Client: The target is a flavodoxin family protein from Kineosporia, or possibly one domain of it: MRALLVYESVFGNTESVARAVAAGLGTVMHTDIHTVASAPAALPDDVGLLVVGAPVGLVTSHGRDLAHRAGLPARSGDVHMDDWLRKLRPATIPAASFGTSVHSPFPAAPTNPLGFRLHHLGMRLMRHEIFWTQDTLGPLAGRELDHARAWAEYLATEVAGSPRPAAPDVRCLTVAN

The starting design is a 66-residue minibinder: DELRRAYRELLRQVREIVRRNPDDRRAYHEMGDLFDDWLFRRAGDDDDRYEALYRLVHEVIAEVFR

Co-folded model of the target and the binder:
């Protein structure tokens, strides 16, 4: 059983987080990491945890349109996370998502469109997390990579160490504090 | 009409979440739970409806943090 981590990154911030997440998952279980462009077209049969990550504002086509109109660098014509997820076959494996966003007085909308896609596939949604950047182009806020590693280790430990809990509805995507 | 009532209720709830949660990460998760519950119930399987409702959530956030 392995974890599959797929990420989309435009500014490098999400890639940095994804590498920290992969490191945390890797302390517990074999972990494959892919960009969304290099991700397999179908989930391998031995995947027991799917983790997906993208910049918060660039998951939906609406958010990508807004970024484009604002002149932000957004890769057109590339494979996007929502496109990849829509092509997956339904599955009931555990799944988690993460996003990156500027930590500002105008926070990004705290929605989980990745969770919406995962839920639509039938996945057992475990957790969603946000990782803060100081600005659009980075860098990440001081302790965010440490947080990403710890968060990921917790996810993998939950999957590897116990029977799968009943999947909550989407209202329970966040970690219990 | 119904969307206007939903918008005003979301504003009220978001302002309360922000007020009671000085920690931004906790506020983020509580707002996320609120918005995802709201979006998932109303969008169902309809991607276009999800994206339209997502725009309204953006307007709520812009108003709260104006």
């Amino acid at each position: 059983m392995r974890a599959l981590l797929v990420y989309e990154s435009v500014f490098g911030n999400t890639e940095s987080v994804a590498r920290a997440v992969a490191a945390g998952l890797g302390t517990v279980m074999h972990t494959d990491i892919h960009t969304v462009a290099s991700a397999p077209a179908a989930l391998p049969d031995d995947v027991g945890l799917l983790v997906v990550g993208a910049p918060v504002g660039l998951v939906t086509s609406h958010g990508r349109d807004l970024a484009h109109r604002a002149g932000l660098p957004a890769r057109s014509g590339d494979v996007h996370m929502d496109d990849w997820l829509r092509k997956l076959r339904p599955a009931t494996i555990p799944a988690a998502s993460f996003g990156t966003s500027v930590h500002s007085p105008f926070p990004a909308a705290p929605t989980n469109p990745l969770g919406f896609r995962l839920h639509h596939l039938g996945m057992r949604l475990m957790r969603h997390e946000i990782f803060w950047t100081q600005d659009t182009l980075g860098p990440l806020a001081g302790r965010e990579l440490d947080h990403a590693r710890a968060w990921a280790e917790y996810l993998a430990t939950e999957v590897a160490g116990s029977p799968r809990p009943a999947a909550p509805d989407v209202r329970c995507l966040t970690v219990a504090n | 009409d119904e969307l206007r009532r939903a918008y005003r209720e979301l504003l009220r709830q978001v302002r309360e979440i922000v007020r009671r949660n000085p920690d931004d990460r906790r506020a983020y998760h509580e707002m996320g739970d609120l918005f995802d519950d709201w979006l998932f119930r109303r969008a169902g399987d309809d991607d276009d409806r999800y994206e339209a409702l997502y725009r309204l959530v953006h307007e709520v956030i812009a108003e709260v943090f104006r």

Where do they meet?

Consultant: All structures and binding outcomes here are computed, not measured. The binder's second and third helices lie against a target loop running from H103 to N112, rich in proline and alanine, and the helix carrying F116 and H119. Around these sit the target's H128–W132 strand, H62, and charged residues including R86, R117, E129 and E144. Each round mutates the incumbent, the best design so far.

Client: Would the binder bind better or worse after D47E and F65I?

Consultant: Neither, the prediction is similar, so the starting design stays. On the third helix, E47 keeps the aspartate's salt bridges to the target's R86 and R117, suggesting either acid can serve. I65 still touches the target's F106 but lacks the phenylalanine's contact with P107.

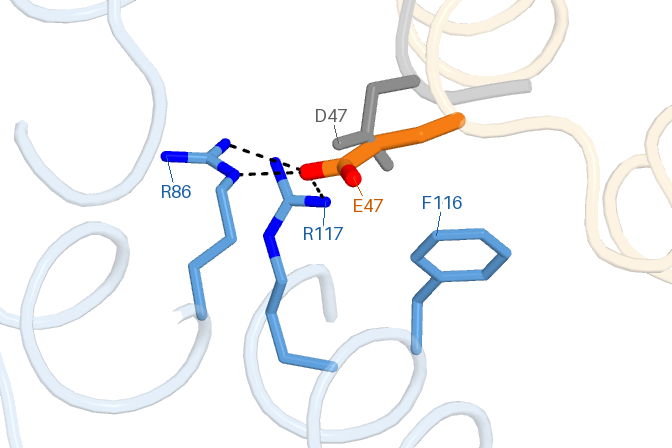
D47E near the target's R86, F116 and R117, with the old side chain gray, the new one orange and target residues blue. These views use one predicted model apiece and draw its polar contacts as dashes; the text follows the consensus of the predictions, so the two can differ.

Client: I'm worried G32Q, F40W and I61W together might wreck binding. Should I be?

Consultant: No, they are predicted to enhance it, and this becomes the incumbent. On the second helix, Q32 trades glycine's backbone hydrogen bond with the target's P110 for packing along P110–N112 and a hydrogen bond to H128. W40 covers the target's G115, F116 and H119, as phenylalanine does. On the third helix, W61 keeps isoleucine's contacts with the target's A109 and P110, and also hydrogen bonds to the backbone of F106 and A108. Larger side chains plausibly fill spare room, though none can be credited individually.

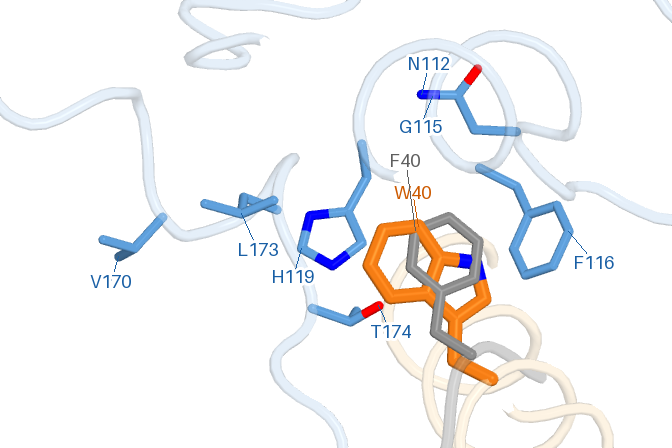
F40W with the target's N112, G115, F116 and H119.

Client: Would the D24A variant bind better or worse than the incumbent?

Consultant: About the same, by prediction, so it isn't kept. Binder D24, early in the second helix, hydrogen bonds to the target's H103. Alanine loses that bond but still touches the ring, so the bond seems dispensable in this design.

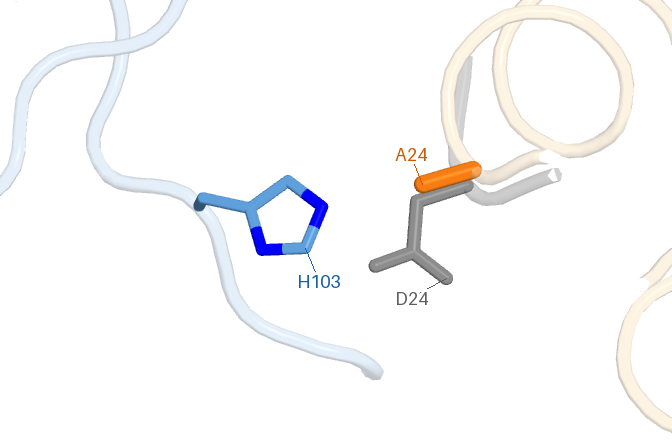
D24A beside the target's H103.

Client: Is L39N harmful or helpful to the complex?

Consultant: Harmful in the model, and it is dropped. Binder L39, on the second helix, rests against the target's T111. The variant has no reliable pose, so its contacts are unknown. Asparagine is polar and less suited to a helix, and either could matter.

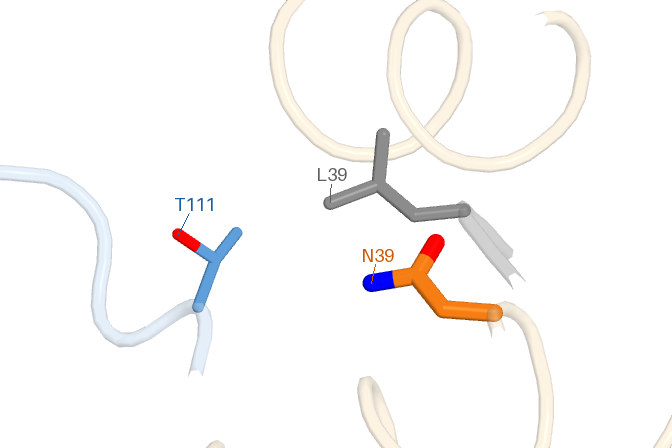
L39N with the target's T111.

Client: Does Y50S weaken or strengthen binding?

Consultant: It weakens predicted binding, so the incumbent stands. Binder Y50, on the third helix, lays its ring against the target's P113 and F116. The serine variant can't be placed with confidence, but so small a side chain would probably leave that nonpolar patch uncovered.

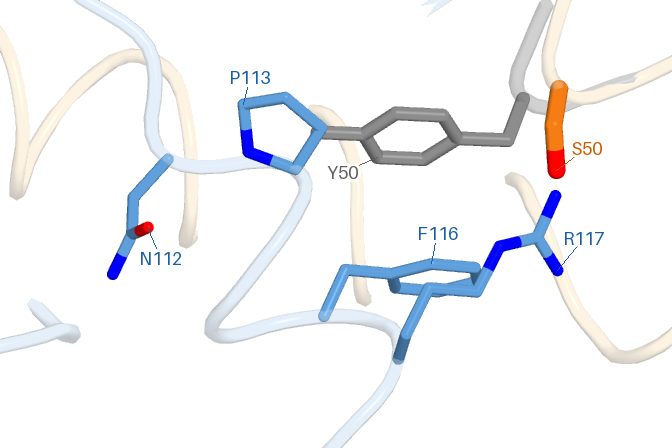
Y50S with the target's N112, P113, F116 and R117.

Client: Would binding be better or worse after Y50Q and W61F?

Consultant: Worse, the prediction says, and neither is kept. The pose is again uncertain. Glutamine offers no ring to the target's P113 and F116, while phenylalanine lacks the NH that lets tryptophan bond to the loop backbone. Either loss might be responsible.

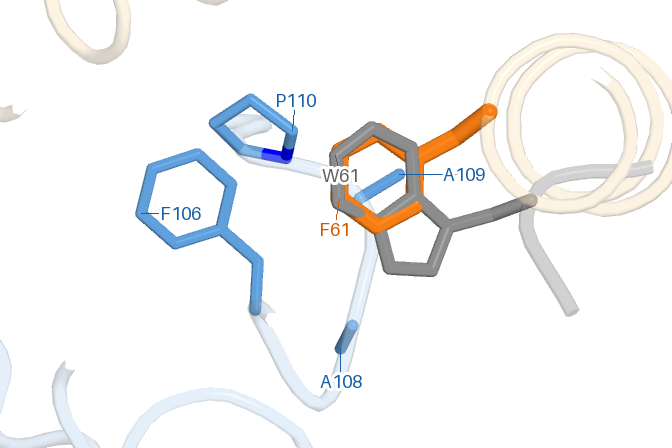
W61F with the target's F106, A108, A109 and P110.

Client: Should I worry about H29N, Q32L and L39H?

Consultant: Yes, binding is predicted to worsen greatly, so they are discarded. In the incumbent, these second-helix residues all touch the target: H29 hydrogen bonds to E129, Q32 to H128, and L39 meets T111. No trustworthy pose emerges for the variant. Leucine cannot make Q32's bond, and position 39 turns polar again, but their shares of the damage are unknown.

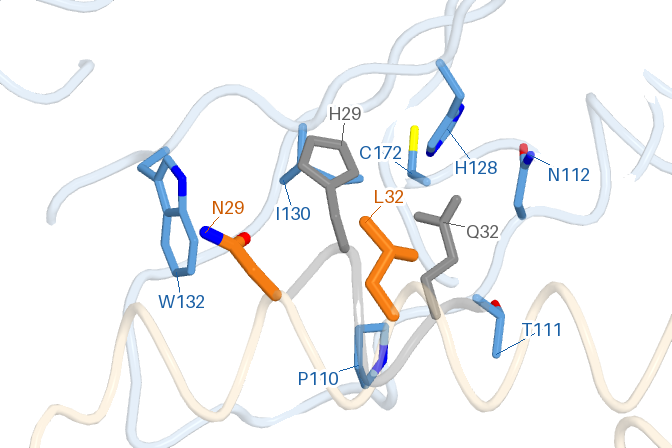
Q32L and H29N near the target's P110, T111, N112, H128 and I130.

Client: Would the F35L variant bind better or worse than the incumbent?

Consultant: Far better, by prediction, and it takes over as incumbent. Binder F35, midway along the second helix, sits against the target's P110 and T111. Leucine keeps both and adds A109. Elsewhere, binder Q32 gains a hydrogen bond to the P110 backbone, and V18 on the first helix reaches F106. I infer that a smaller, still hydrophobic side chain lets the loop settle more snugly.

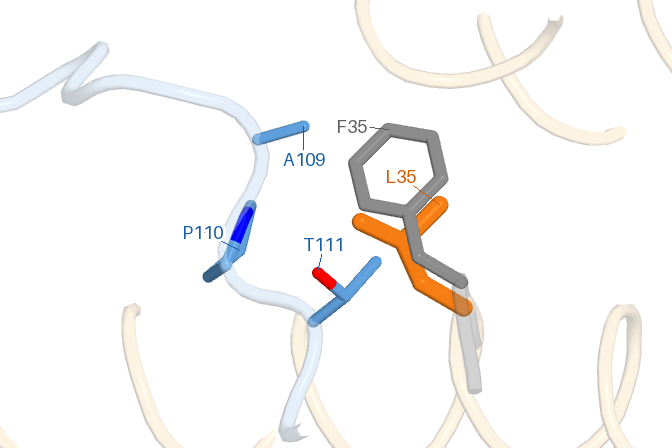
F35L against the target's A109, P110 and T111.

Client: Are E59D and A62R harmful or helpful?

Consultant: Helpful in the model, and both carry forward. On the third helix, E59 only grazes the target's H62, whereas the shorter D59 hydrogen bonds to it. Binder A62 has no lasting contact, but arginine reaches the target's L66, presumably using the nonpolar stretch of its side chain. Binder V18 and D24 also pick up P105, although L35 loses A109. Either mutation could supply the gain.

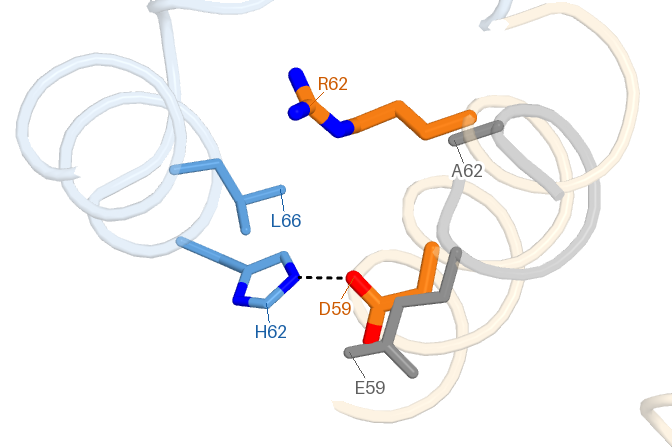
E59D and A62R beside the target's H62 and L66.

Client: Do D36H and R49L weaken or strengthen binding?

Consultant: They weaken predicted binding sharply and are rejected. Binder D36, on the second helix, touches the target's T111 and hydrogen bonds to the N112 backbone. Histidine instead meets G115, F116 and H119, and the pose shifts, costing first-helix contacts with P105 and F106. Position 49 has no stable target contact either way, so suspicion falls on D36H, without proof from this pair.

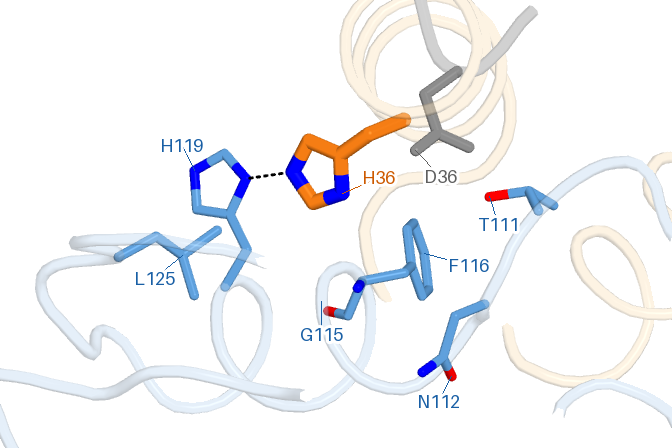
D36H with the target's T111, N112, G115, F116 and H119.

Client: Would the binder do better or worse with R25I, M31Y and W61F?

Consultant: Much worse, the model suggests, with no dependable pose, so the incumbent remains. Binder R25 forms salt bridges with the target's E129 and E144 and a hydrogen bond to the I130 backbone, all impossible for an isoleucine side chain. Tyrosine might crowd the spot where M31 meets the target's P110, and W61F again removes a hydrogen bond donor. The causes can't be separated.

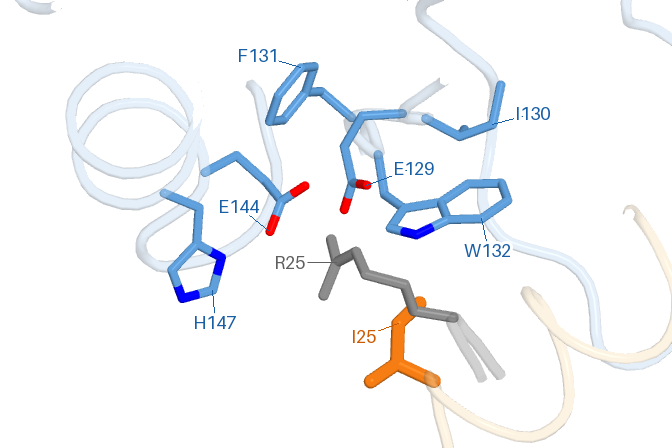
R25I near the target's E129, I130, E144 and H147.

Client: I'm uneasy about Y7F, D24E and R55Q. Should I be?

Consultant: Yes, predicted binding falls, and they aren't adopted. Binder Y7, on the first helix, only brushes the target's T111, and phenylalanine makes no persistent contact. E24 keeps the hydrogen bond to H103 but loses P105. Q55, on the third helix, still touches the target's H62 without arginine's hydrogen bond. Binder V14 and V18 also lose contacts with the loop. No single culprit is clear.

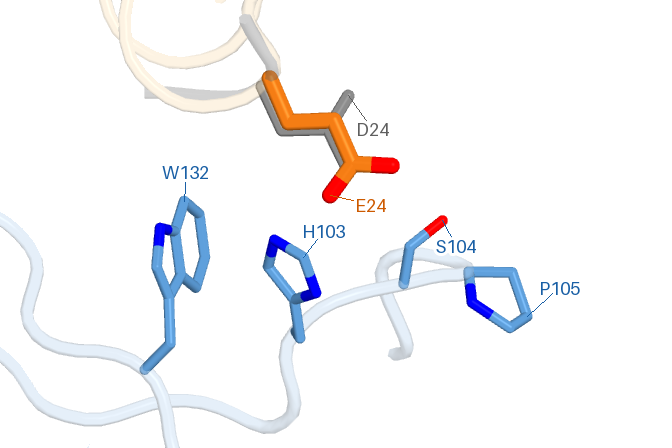
D24E with the target's H103, S104, P105 and W132.

Client: Would R55Q alone bind better or worse than the incumbent?

Consultant: Neither; it is predicted to be about level, so R55 stays. Glutamine again keeps the contact with the target's H62 and gives up the hydrogen bond. That bond appears expendable, which points toward the other mutations in the previous round, or their combination.

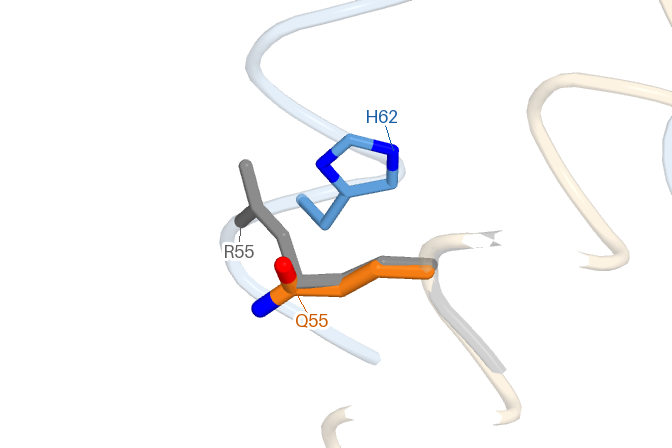
R55Q beside the target's H62.

Client: Is D36H by itself harmful or helpful?

Consultant: Very harmful in the model, and it is rejected. Histidine hardly reaches the target's N112, losing the aspartate's backbone hydrogen bond and its contact with T111. Binder Y28 also loses its bond to H128. A compact carboxylate is a good acceptor for a backbone NH, and the bulkier ring apparently cannot substitute. This mutation suffices for a large loss without R49L.

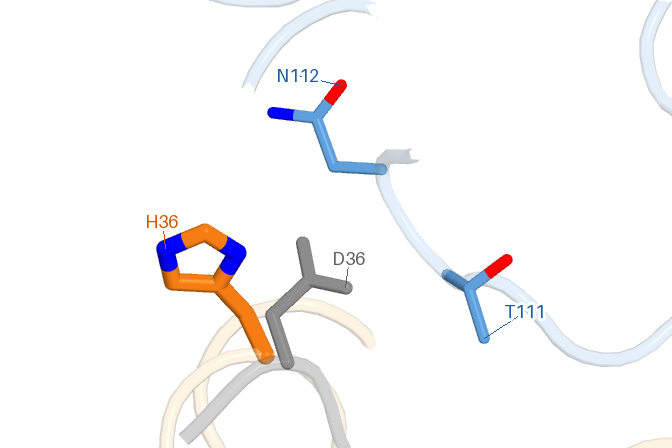
D36H next to the target's T111 and N112.

Client: Do Q13E and D24E weaken or strengthen binding?

Consultant: They weaken it, by prediction, so nothing changes. Position 13, on the first helix, makes no regular target contact as either residue. E24 again holds H103 but loses P105, while binder V14 and V18 lose F106 and P105 respectively. Since alanine is tolerated at 24 in an earlier design, extra length may be the trouble, though Q13E's added charge could contribute.

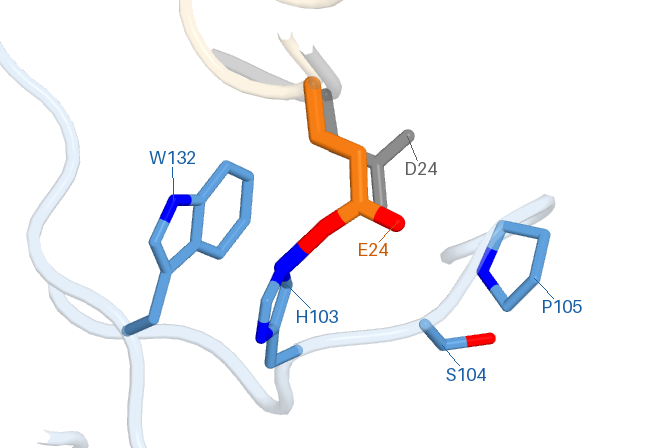
D24E near the target's H103, S104, P105 and W132.

Client: Would binding be better or worse after D36H, R42E and R55Q?

Consultant: Far worse in the prediction, and the set is dropped. Binder H36 leaves the target's T111 and N112 for F116 and H119, the pose moves, and Q55 comes away from H62. Position 42, late in the second helix, has no consistent target contact before or after. D36H could account for this alone, and its new hydrogen bond to H119 doesn't appear to compensate.

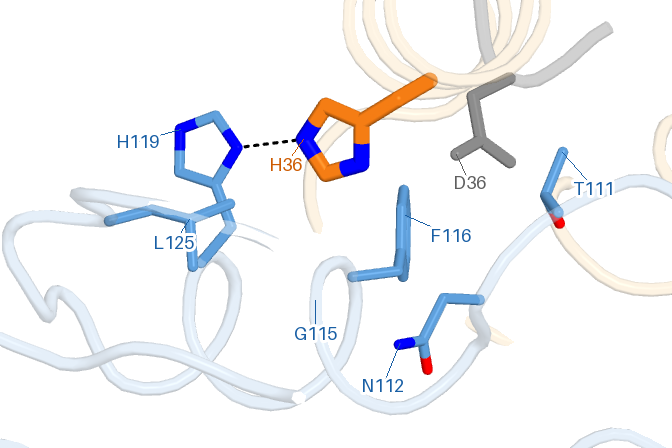
D36H among the target's T111, N112, F116 and H119.

Client: Need I worry about D24E, R42E and R55Q?

Consultant: Yes, binding is expected to worsen greatly, so the incumbent holds. E24 loses the target's P105, Q55 loses its hydrogen bond to H62, and E42 stays clear of the target. These contacts don't explain why the drop exceeds that of the other D24E variants. Reversing the charge at 42 might disturb the binder's own helices or its overall electrostatics, but that is conjecture.

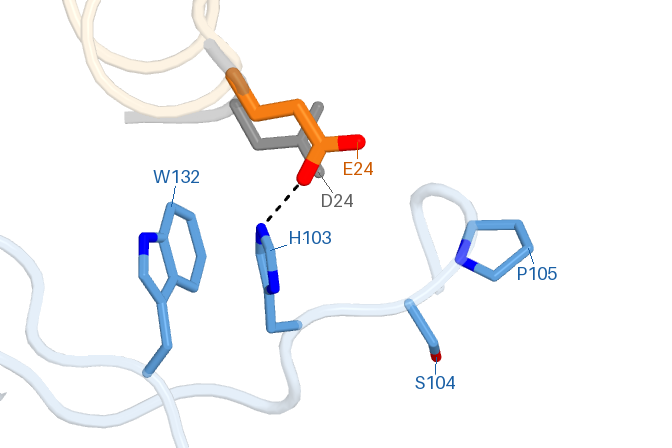
D24E alongside the target's H103, S104, P105 and W132.

Client: Which design comes out best overall?

Consultant: The one carrying G32Q, F35L, F40W, E59D, I61W and A62R. It is predicted to bind far better than the start, with a confidently modelled interface.

Its sequence is: DELRRAYRELLRQVREIVRRNPDDRRAYHEMQDLLDDWLWRRAGDDDDRYEALYRLVHDVWREVFR

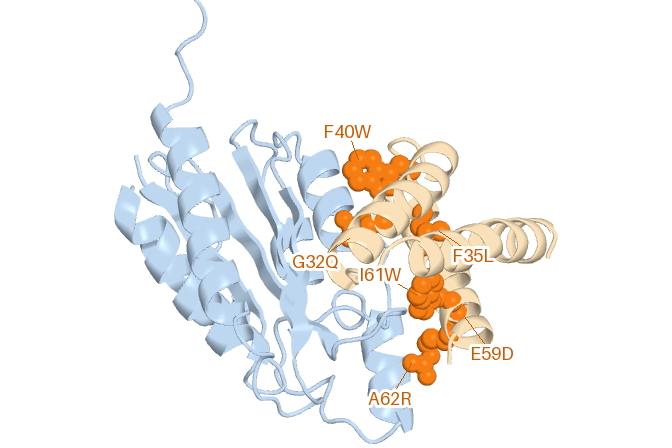
The final complex, with the target pale blue, the binder pale orange and side chains that differ from the start as orange spheres.

Client: So what does this target want from a binder?

Consultant: The predictions favor a close fit around its P105–N112 loop. The clearest evidence is for leucine over phenylalanine at binder position 35, aspartate at 36 to bond with the target's N112 backbone, hydrophobic leucine at 39 against T111, and a ring at 50 over P113 and F116.

Support for the rest comes from grouped mutations. The favored design has W61 bonding to the loop backbone, Q32 reaching the target's H128, W40 covering F116 and H119, and D59 and R62 meeting the target's H62 and L66. It also matches charges, with binder R25 facing E129 and E144, and an acid at 47 facing R86 and R117. The hydrogen bonds from binder positions 24 and 55 seem optional.

The predictions argue against histidine at 36, polar replacements at 39 and serine at 50. They also advise caution with D24E, R42E and W61F, which appear only in losing combinations and are never tested alone.